The target was the divalent-cation tolerance protein CutA from Pseudomonadota.

Target sequence: MRRVTTLLVLTNLPDQAAARSLAEQLVAARLAACVNILAPCRSVYRWQGEVETADEVPLLIKTSSERFAELAAAIRASHPYELPEVVALEIAAGLPEYLAWVTAETAPSA

Starting minibinder sequence: DEEEERAKRMIRKLKRELRRLKRRVRRAIKKGNLKDVDLVIYILLYDFARHVIRKAYETGNYKKFYRQFKQFYRKIRKLIRKLESLD

Computed backbone of the complex, before any changes:
């Protein structure tokens, strides 16, 4: 039986308005416990043979392993980009009460 | 110019599909057939697409956003087809 873990999920949106909308909907639907909307960054990447740059707004999303598949599906299906960045890192350690809160806030509906 | 007019035509197509999506979502809610994840996808698609259209209007530069219009058009139609299969 797999145990529930807590995840830090990274994704980028093209502007502040999109970032706020995603953050609010993910929290409202209990797909995330918390979303930090960071200051804009400059992204540099290769796409279709060319090096491109873009200004983006990073999001740090705290969620549980139970909700990741639904979270990723929601982002992929709605995102302005064809291949959105959605990367999860397992949280190796944290304040136990905080991690328990993340799991509780993202528990699937009974 | 030709690129700008093509982008404006895509906006019209996109607005039409947003209206269709809204009707399909309302119908699915009424029937109790809408999954929570699909509701989230609808809300985000609706909001993101309208946001990009608003940006194009505010800047007057429609061709700048053409790729995004096409991406939203495809994603909205995909959700519409999913919801139609529930009928």
């Amino acid at each position: 039986m797999r145990r529930v873990t807590t995840l830090l999920v990274l994704t980028n949106l093209p502007d502040q308005a999109a970032a706020r909308s995603l953050a609010e909907q993910l929290v409202a639907a209990r797909l995330a416990a918390c979303v930090n909307i960071l200051a804009p960054c400059r992204s540099v990447y290769r796409w279709q043979g060319e090096v491109e740059t873009a200004d983006e707004v990073p999001l740090l999303i705290k969620t549980s392993s139970e909700r990741f598949a639904e979270l990723a599906a929601a982002i992929r299906a709605s995102h302005p980009y064809e291949l959105p960045e959605v990367v999860a890192l397992e949280i190796a350690a944290g304040l136990p009460e905080y991690l328990a809160w993340v799991t509780a806030e993202t528990a699937p509906s009974a | 110019d030709e690129e700008e007019e093509r982008a404006k035509r895509m906006i019209r197509k996109l607005k039409r599909e947003l209206r269709r999506l809204k009707r399909r979502v309302r119908r699915a809610i009424k029937k109790g057939n809408l999954k929570d994840v699909d509701l989230v996808i609808y809300i985000l698609l609706y909001d993101f697409a309208r946001h990009v259209i608003r940006k194009a209007y505010e800047t007057g530069n429609y061709k700048k956003f053409y790729r995004q219009f096409k991406q939203f058009y495809r994603k909205i139609r995909k959700l519409i087809r999913k919801l139609e299969s529930l009928d």

All structures and effects on binding described here were computed, and none has been tested by experiment.

## Mutant 1: L44M/F72W

In the starting design, binder L44 on helix 2 lay against target S21, L22, Q25 and S78, while binder F72 on helix 3 rested on target P80. The L44M/F72W variant was predicted to bind far less avidly than the starting design, which remained the running best. It could not be placed reliably on the target, so its contacts were unknown. Tryptophan may have been too large for the space beside P80, but the methionine could also have contributed.

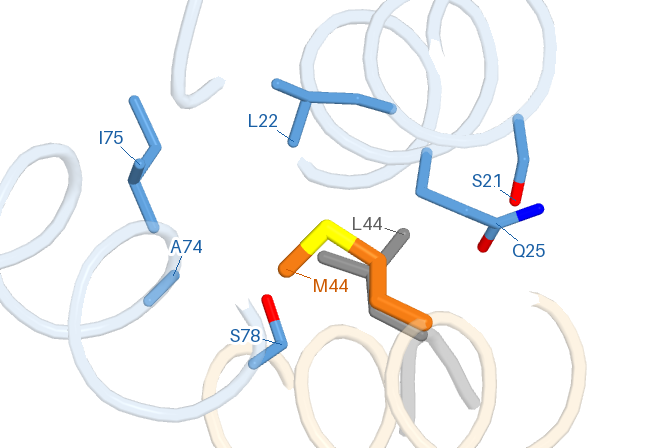
L44M with target S21, L22, Q25 and S78, with the old side chain gray, the new one orange and target residues blue, as in all close-ups. These views use one predicted model apiece and draw its polar contacts as dashes; a bond that most other predictions lack is treated as absent in the text.

## Mutant 2: F48I/F72W

F72W, at the contact with target P80, was next paired with F48I. Binder F48 had touched target A18, S21, L22, S78 and P80. The prediction for F48I/F72W: a far worse binder. No dependable binding arrangement emerged. Isoleucine probably could not cover the surface spanned by the aromatic ring, although the tryptophan shared with mutant 1 was an equally plausible cause.

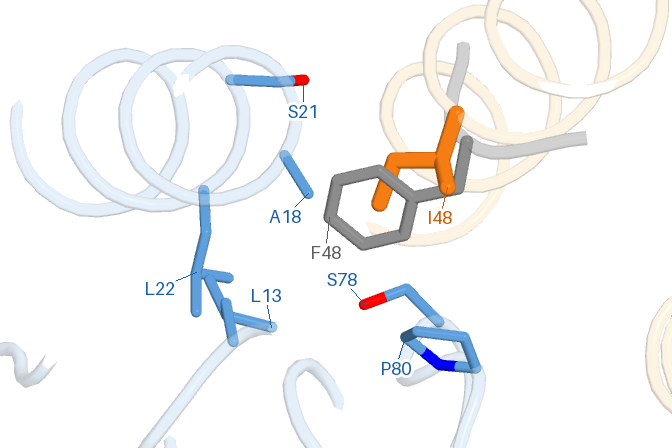
F48I among target A18, S21, L22, S78 and P80.

## Mutant 3: V37F/Q71R

These edits enlarged binder V37, which touched target E70, and put a positive charge at binder Q71, which touched target E82. The V37F/Q71R variant's predicted affinity for the target decreased. Arginine can pair with glutamate, but the modeled complex was too uncertain to show such a salt bridge, and the effects of the two edits could not be separated.

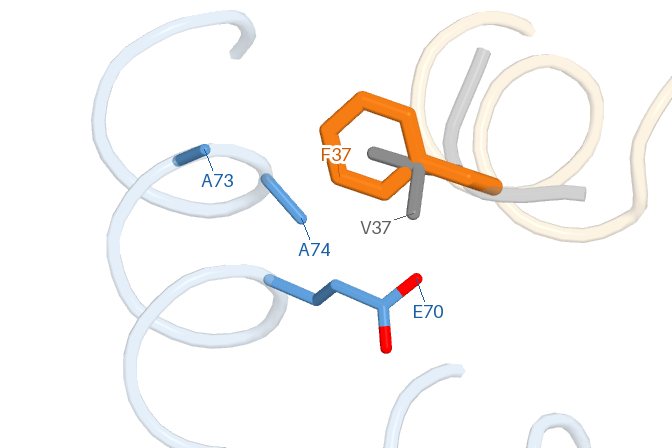
V37F beside target E70, A73 and A74.

## Mutant 4: F72K

Lysine replaced binder F72, the ring that lay on target P80. For binding to the target, F72K was predicted to be very harmful. The mutant had no well-defined position on CutA, but here the loss belonged to a single edit. Proline offers a nonpolar surface, and covering it with lysine would probably strip water from a charged group without supplying a partner.

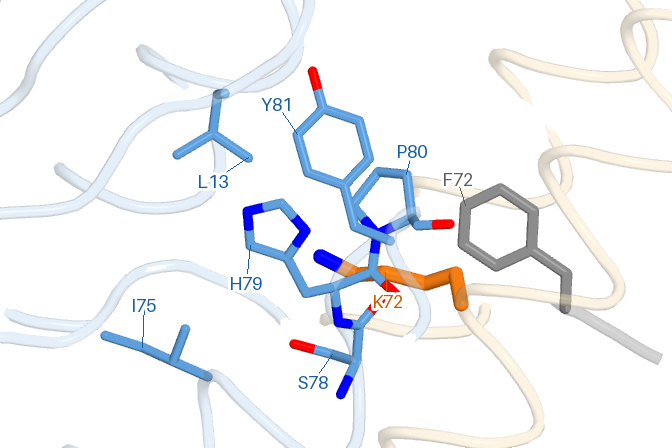
F72K, laid onto the earlier design's pose, near target S78, H79, P80 and Y81.

## Mutant 5: K75Y

Binder K75, here changed to tyrosine, had formed hydrogen bonds to the backbone of target R76, H79 and Y81. The K75Y variant was expected to bind far less avidly than the running best. No trustworthy complex was obtained. A lysine ammonium group can donate hydrogen bonds to several backbone carbonyls at once, an arrangement that a single hydroxyl on a rigid ring was unlikely to reproduce.

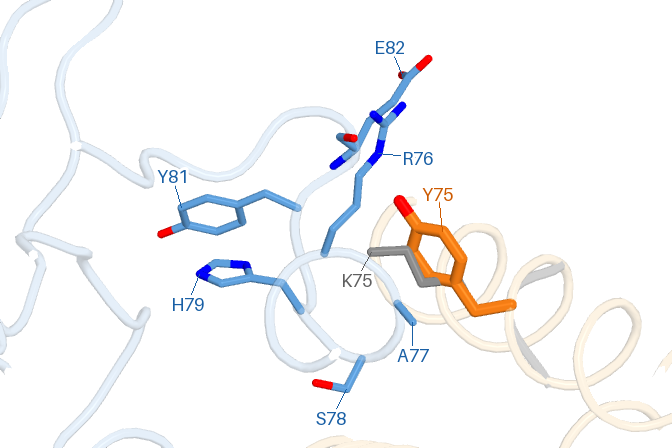
K75Y, laid onto the earlier design's pose, near target R76, H79 and Y81.

## Mutant 6: I41M/K75E

Methionine replaced binder I41, which sat against target A74 and A77, and glutamate replaced the binder's backbone-binding K75. The computed result for I41M/K75E: a far worse binder. Its contacts could not be established. Glutamate would be expected to repel the carbonyl oxygens that lysine had engaged, making K75E the likelier cause, though I41M was not tested alone.

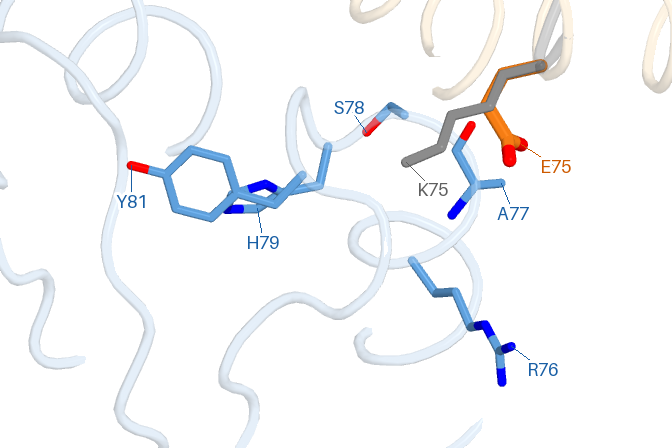
K75E, laid onto the earlier design's pose, facing target R76, H79 and Y81.

## Mutant 7: I41V/F72E

This pair shortened binder I41, next to target A74 and A77, and put an acid in place of binder F72, next to target P80. The I41V/F72E variant's modeled affinity decreased sharply. Its placement on the target was unresolved. Together with F72K, the result suggested that position 72 tolerated neither charge, while the valine's contribution remained unknown.

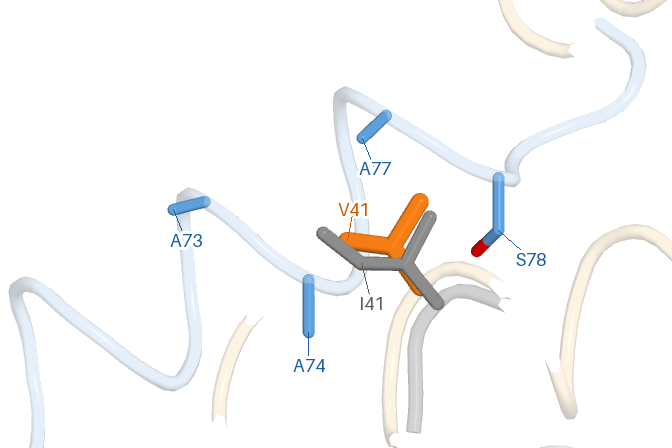
I41V, laid onto the earlier design's pose, beside target A73, A74, A77 and S78.

## Mutant 8: F48Y/Q71A

F48Y added a hydroxyl to the binder ring that touched target A18, S21, L22, S78 and P80, and Q71A trimmed the side chain next to target E82. For binding to the target, F48Y/Q71A was predicted to be beneficial, and it became the running best.

Binder Y48 formed a hydrogen bond to the backbone of target A18 and lay against A18, S78 and P80, while binder A71 still touched target E82. Elsewhere, binder R67 gained a salt bridge with target E52, and binder K75 reached target A77. Either the new hydrogen bond or a closer seating of helix 3 could have accounted for the gain.

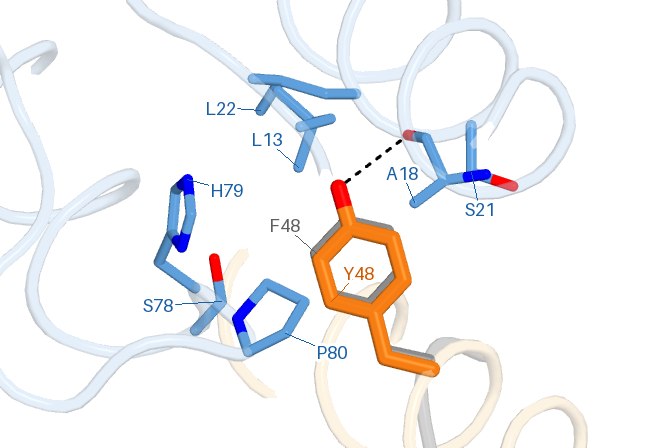
F48Y among target A18, S21, L22, S78 and P80.

## Mutant 9: I43N/Y48F

Asparagine replaced binder I43, which touched target Q25, and binder Y48 reverted to phenylalanine, giving up its hydrogen bond to target A18. The I43N/Y48F variant was predicted to bind far more avidly than the running best and took its place, carrying I43N/Q71A forward.

Binder N43 stayed against target Q25, binder F48 met target A18, S21, S78 and P80, and binder K75 added contact with target S78. The tyrosine's hydrogen bond was evidently dispensable. An amide may have suited the polar Q25 better than isoleucine, or the site may have preferred a ring with no hydroxyl to bury.

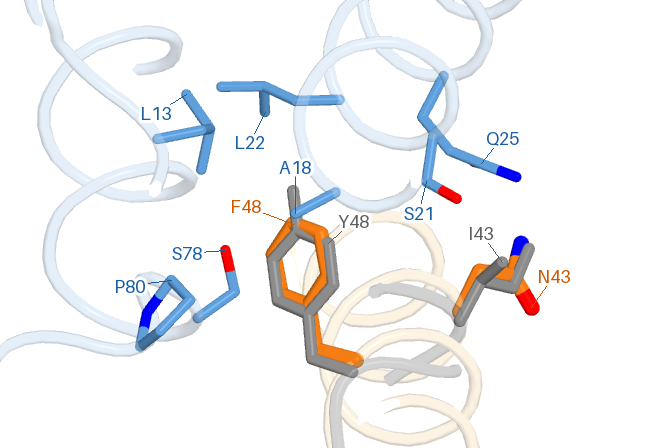
Y48F and I43N with target A18, S21, Q25, S78 and P80.

## Mutant 10: L45K/H51N

Lysine replaced binder L45, which rested on target S78. Asparagine replaced binder H51, which formed a hydrogen bond to target D15 and touched target A17. The prediction for L45K/H51N: a far worse binder. The complex was too uncertain to interpret, but burying a charge where leucine had packed was a plausible cost.

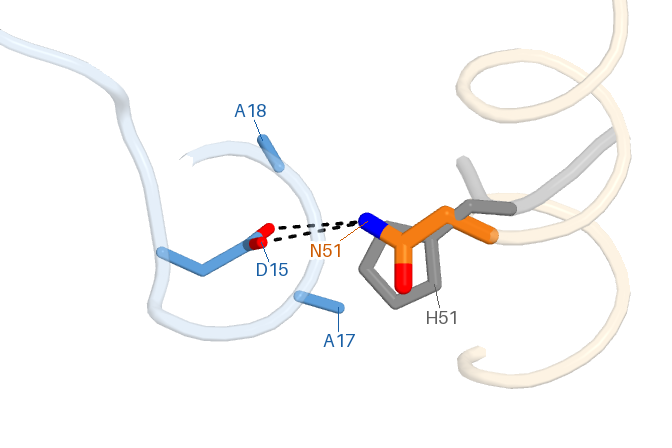
H51N beside target D15, A17 and A18.

## Mutant 11: F48K/F72S

Polar residues replaced binder F48 and F72, both of which touched target P80, with F48 also covering target A18, S21 and S78. The F48K/F72S variant's computed affinity fell steeply. No reliable binding mode was found. Removing both rings probably dismantled much of the nonpolar surface around the proline.

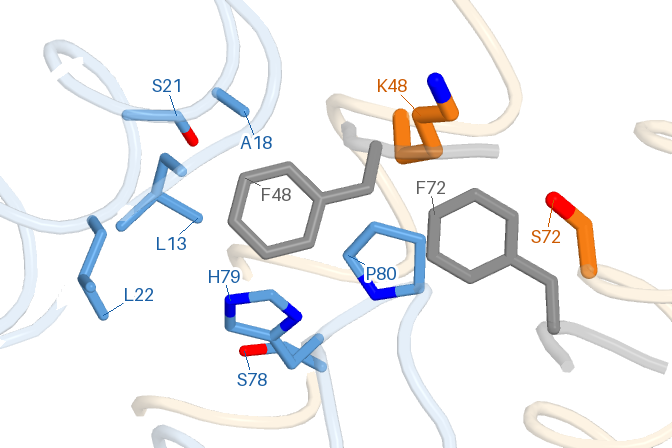
F48K and F72S with target A18, S21, S78 and P80.

## Mutant 12: L45M/K75Y

Binder L45, against target S78, became methionine. Binder K75, bonded to the backbone of target R76, H79 and Y81 and touching A77 and S78, became tyrosine. For binding to the target, L45M/K75Y was expected to be very harmful. Like mutant 5, it could not be positioned with confidence. Losing the lysine was probably sufficient, so little could be concluded about the methionine.

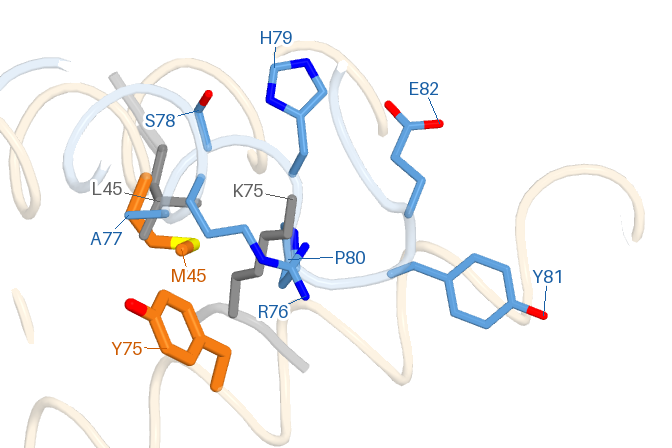
K75Y and L45M with target R76, A77, S78, H79 and Y81.

## Mutant 13: Q68L

Leucine replaced binder Q68, another neighbor of target P80. The Q68L variant was predicted to bind less avidly than the running best. Leucine still touched P80, but binder R67 lost its salt bridge with target E52, and binder K75 no longer lay against target A77 and S78. The edit may have shifted helix 3, showing how a substitution that looks reasonable locally can cost contacts elsewhere.

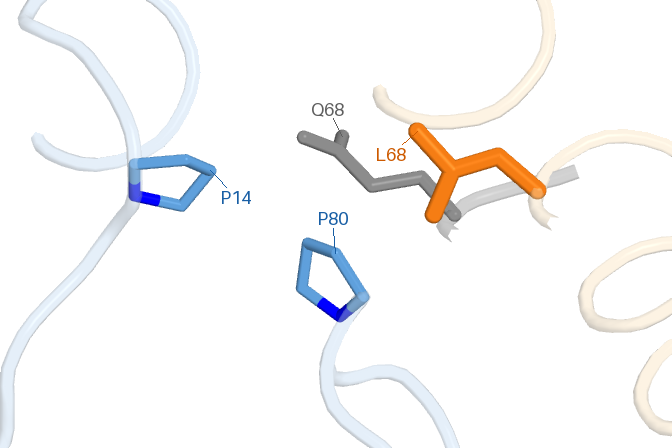
Q68L beside target P14 and P80.

## Mutant 14: I41V/L44F

Valine replaced binder I41, against target A74 and A77, and phenylalanine replaced binder L44, against target S21, L22, Q25 and S78. The modeled outcome for I41V/L44F: a far worse binder.

Binder V41 kept the same partners. Binder F44 touched target A18, S21, L22, S78 and P80 and made a backbone hydrogen bond to target Q25, while binder F48 lost target S78 and gained P14. The new ring appeared to intrude on the space of F48, although I41V, also present in mutant 7, could have shared the blame.

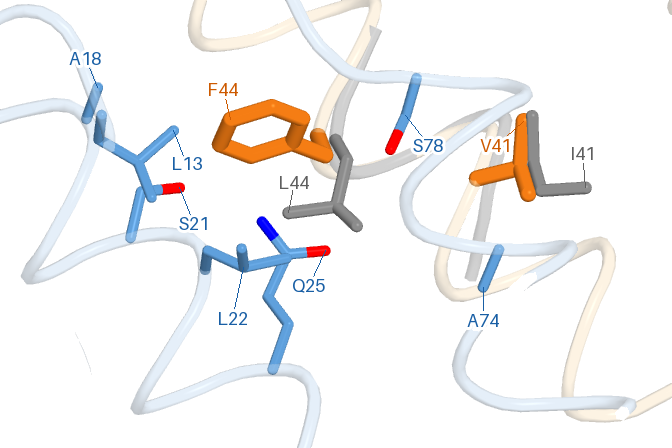
L44F and I41V with target A18, S21, L22, Q25, A74 and S78.

## Mutant 15: V40L/H51N

Leucine replaced binder V40, which touched target L31, and asparagine again replaced binder H51, which bonded to target D15 and touched A17. The V40L/H51N variant's predicted affinity increased, and both edits joined the running best.

Binder L40 lay against target Q25, a contact that binder N43 lost, and binder N51 preserved the hydrogen bond to D15. Binder D47 gained hydrogen bonds to target S21 and Q25, and binder F48 reached target L13. A small repositioning of helix 2 may have produced the gain, which could not be assigned to either edit. The result also pointed to L45K as the likelier problem in mutant 10.

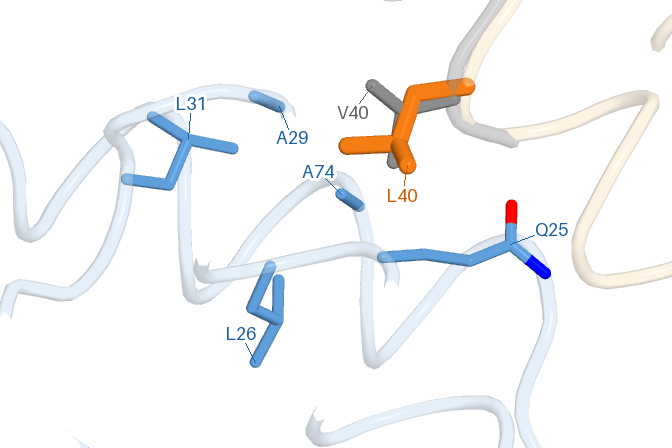
V40L near target Q25, L26, A29 and L31.

## Mutant 16: L45I/F48N

Binder L45, on target S78, became isoleucine. Binder F48, now touching target L13, A18, L22, S78, H79 and P80, became asparagine. For binding to the target, L45I/F48N was computed to be very harmful. The isoleucine retained S78, but the asparagine reached only A18. Binder F72 gained contact with target H79, apparently too little to offset the lost packing of the ring at 48.

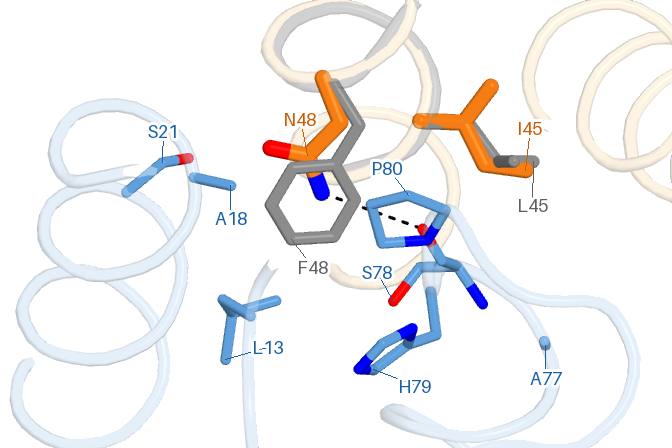
F48N and L45I with target L13, A18, S78, H79 and P80.

## Mutant 17: I41V/F48V

Valines replaced binder I41, against target A74 and A77, and binder F48, which bridged from target L13 and A18 to P80. The I41V/F48V variant was expected to bind far less avidly than the running best.

Binder V41 kept its partners, but V48 touched only target P80. Binder N51, K55 and F72 gained contacts with target A17, D15 and H79, respectively, while binder L40 lost target Q25 and binder K75 lost target S78. Nonpolar character alone seemed insufficient at 48, though I41V again complicated the comparison.

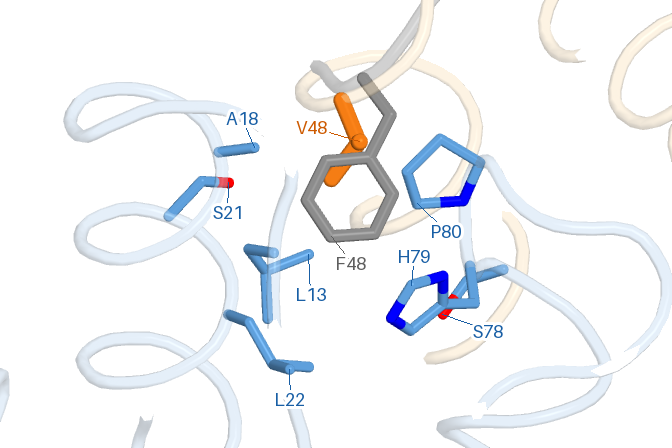
F48V among target L13, A18, L22, S78, H79 and P80.

## Mutant 18: F72L

Leucine replaced binder F72 at its contact with target P80. The prediction for F72L: a better binder, and the new running best. Binder L72 stayed on P80 and binder K55 gained packing against target D15, while binder V37 lost target E70 and binder F48 lost target L22. These contacts did not clearly explain the gain. A moderately sized nonpolar side chain may simply have fitted best, consistent with the poor predictions for mutants carrying tryptophan, lysine, glutamate or serine here.

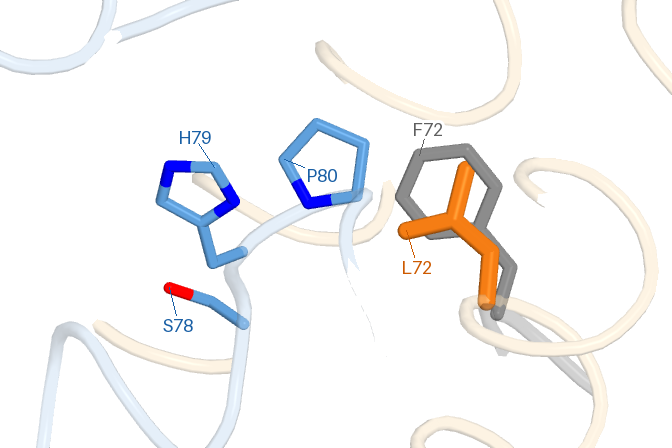
F72L beside target S78, H79 and P80.

## The final design and the target's preferences

The best design overall was V40L/I43N/H51N/Q71A/F72L. It was predicted to bind far better than the starting design, and its interface was modeled with confidence.

Final sequence: DEEEERAKRMIRKLKRELRRLKRRVRRAIKKGNLKDVDLLIYNLLYDFARNVIRKAYETGNYKKFYRQFKALYRKIRKLIRKLESLD

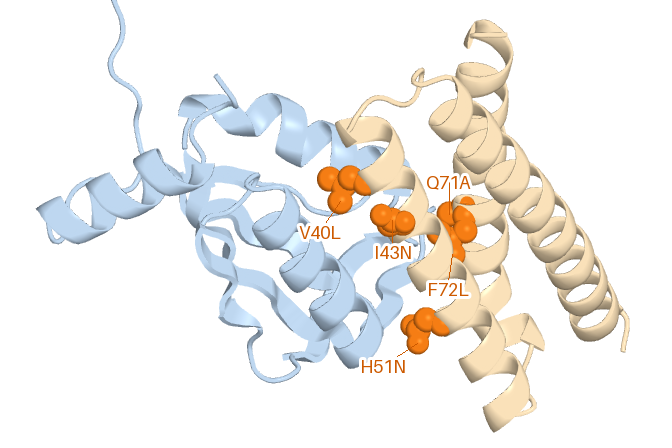
The whole final complex, with the target pale blue, the binder pale orange and side chains that differ from the start as orange spheres.

The predictions favored closely fitted nonpolar side chains around target S78 and P80. Phenylalanine at binder 48 linked that region to target L13 and A18. Tyrosine appeared tolerable there, whereas every mutant with a nonaromatic replacement fared poorly, always alongside a second edit. Leucine was preferred at binder 72, and no mutant that altered binder I41, L44 or L45 improved on the running best.

Among polar contacts, the predictions most clearly favored lysine at binder 75, bonded to the backbone of target R76, H79 and Y81. In the final model, binder D47 also bonded to target S21 and Q25, binder N51 and K55 engaged target D15, and binder R67 and R74 formed salt bridges with target E52 and E82, respectively. Glutamine was preferred to leucine at binder 68. Binder L40, N43, N51 and A71 were supported only as members of paired edits.

The changes to avoid, on these predictions, were charged side chains at binder 45, 48 or 72, extra bulk at 44 or 72, loss of the aromatic ring at 48, and replacement of the lysine at 75.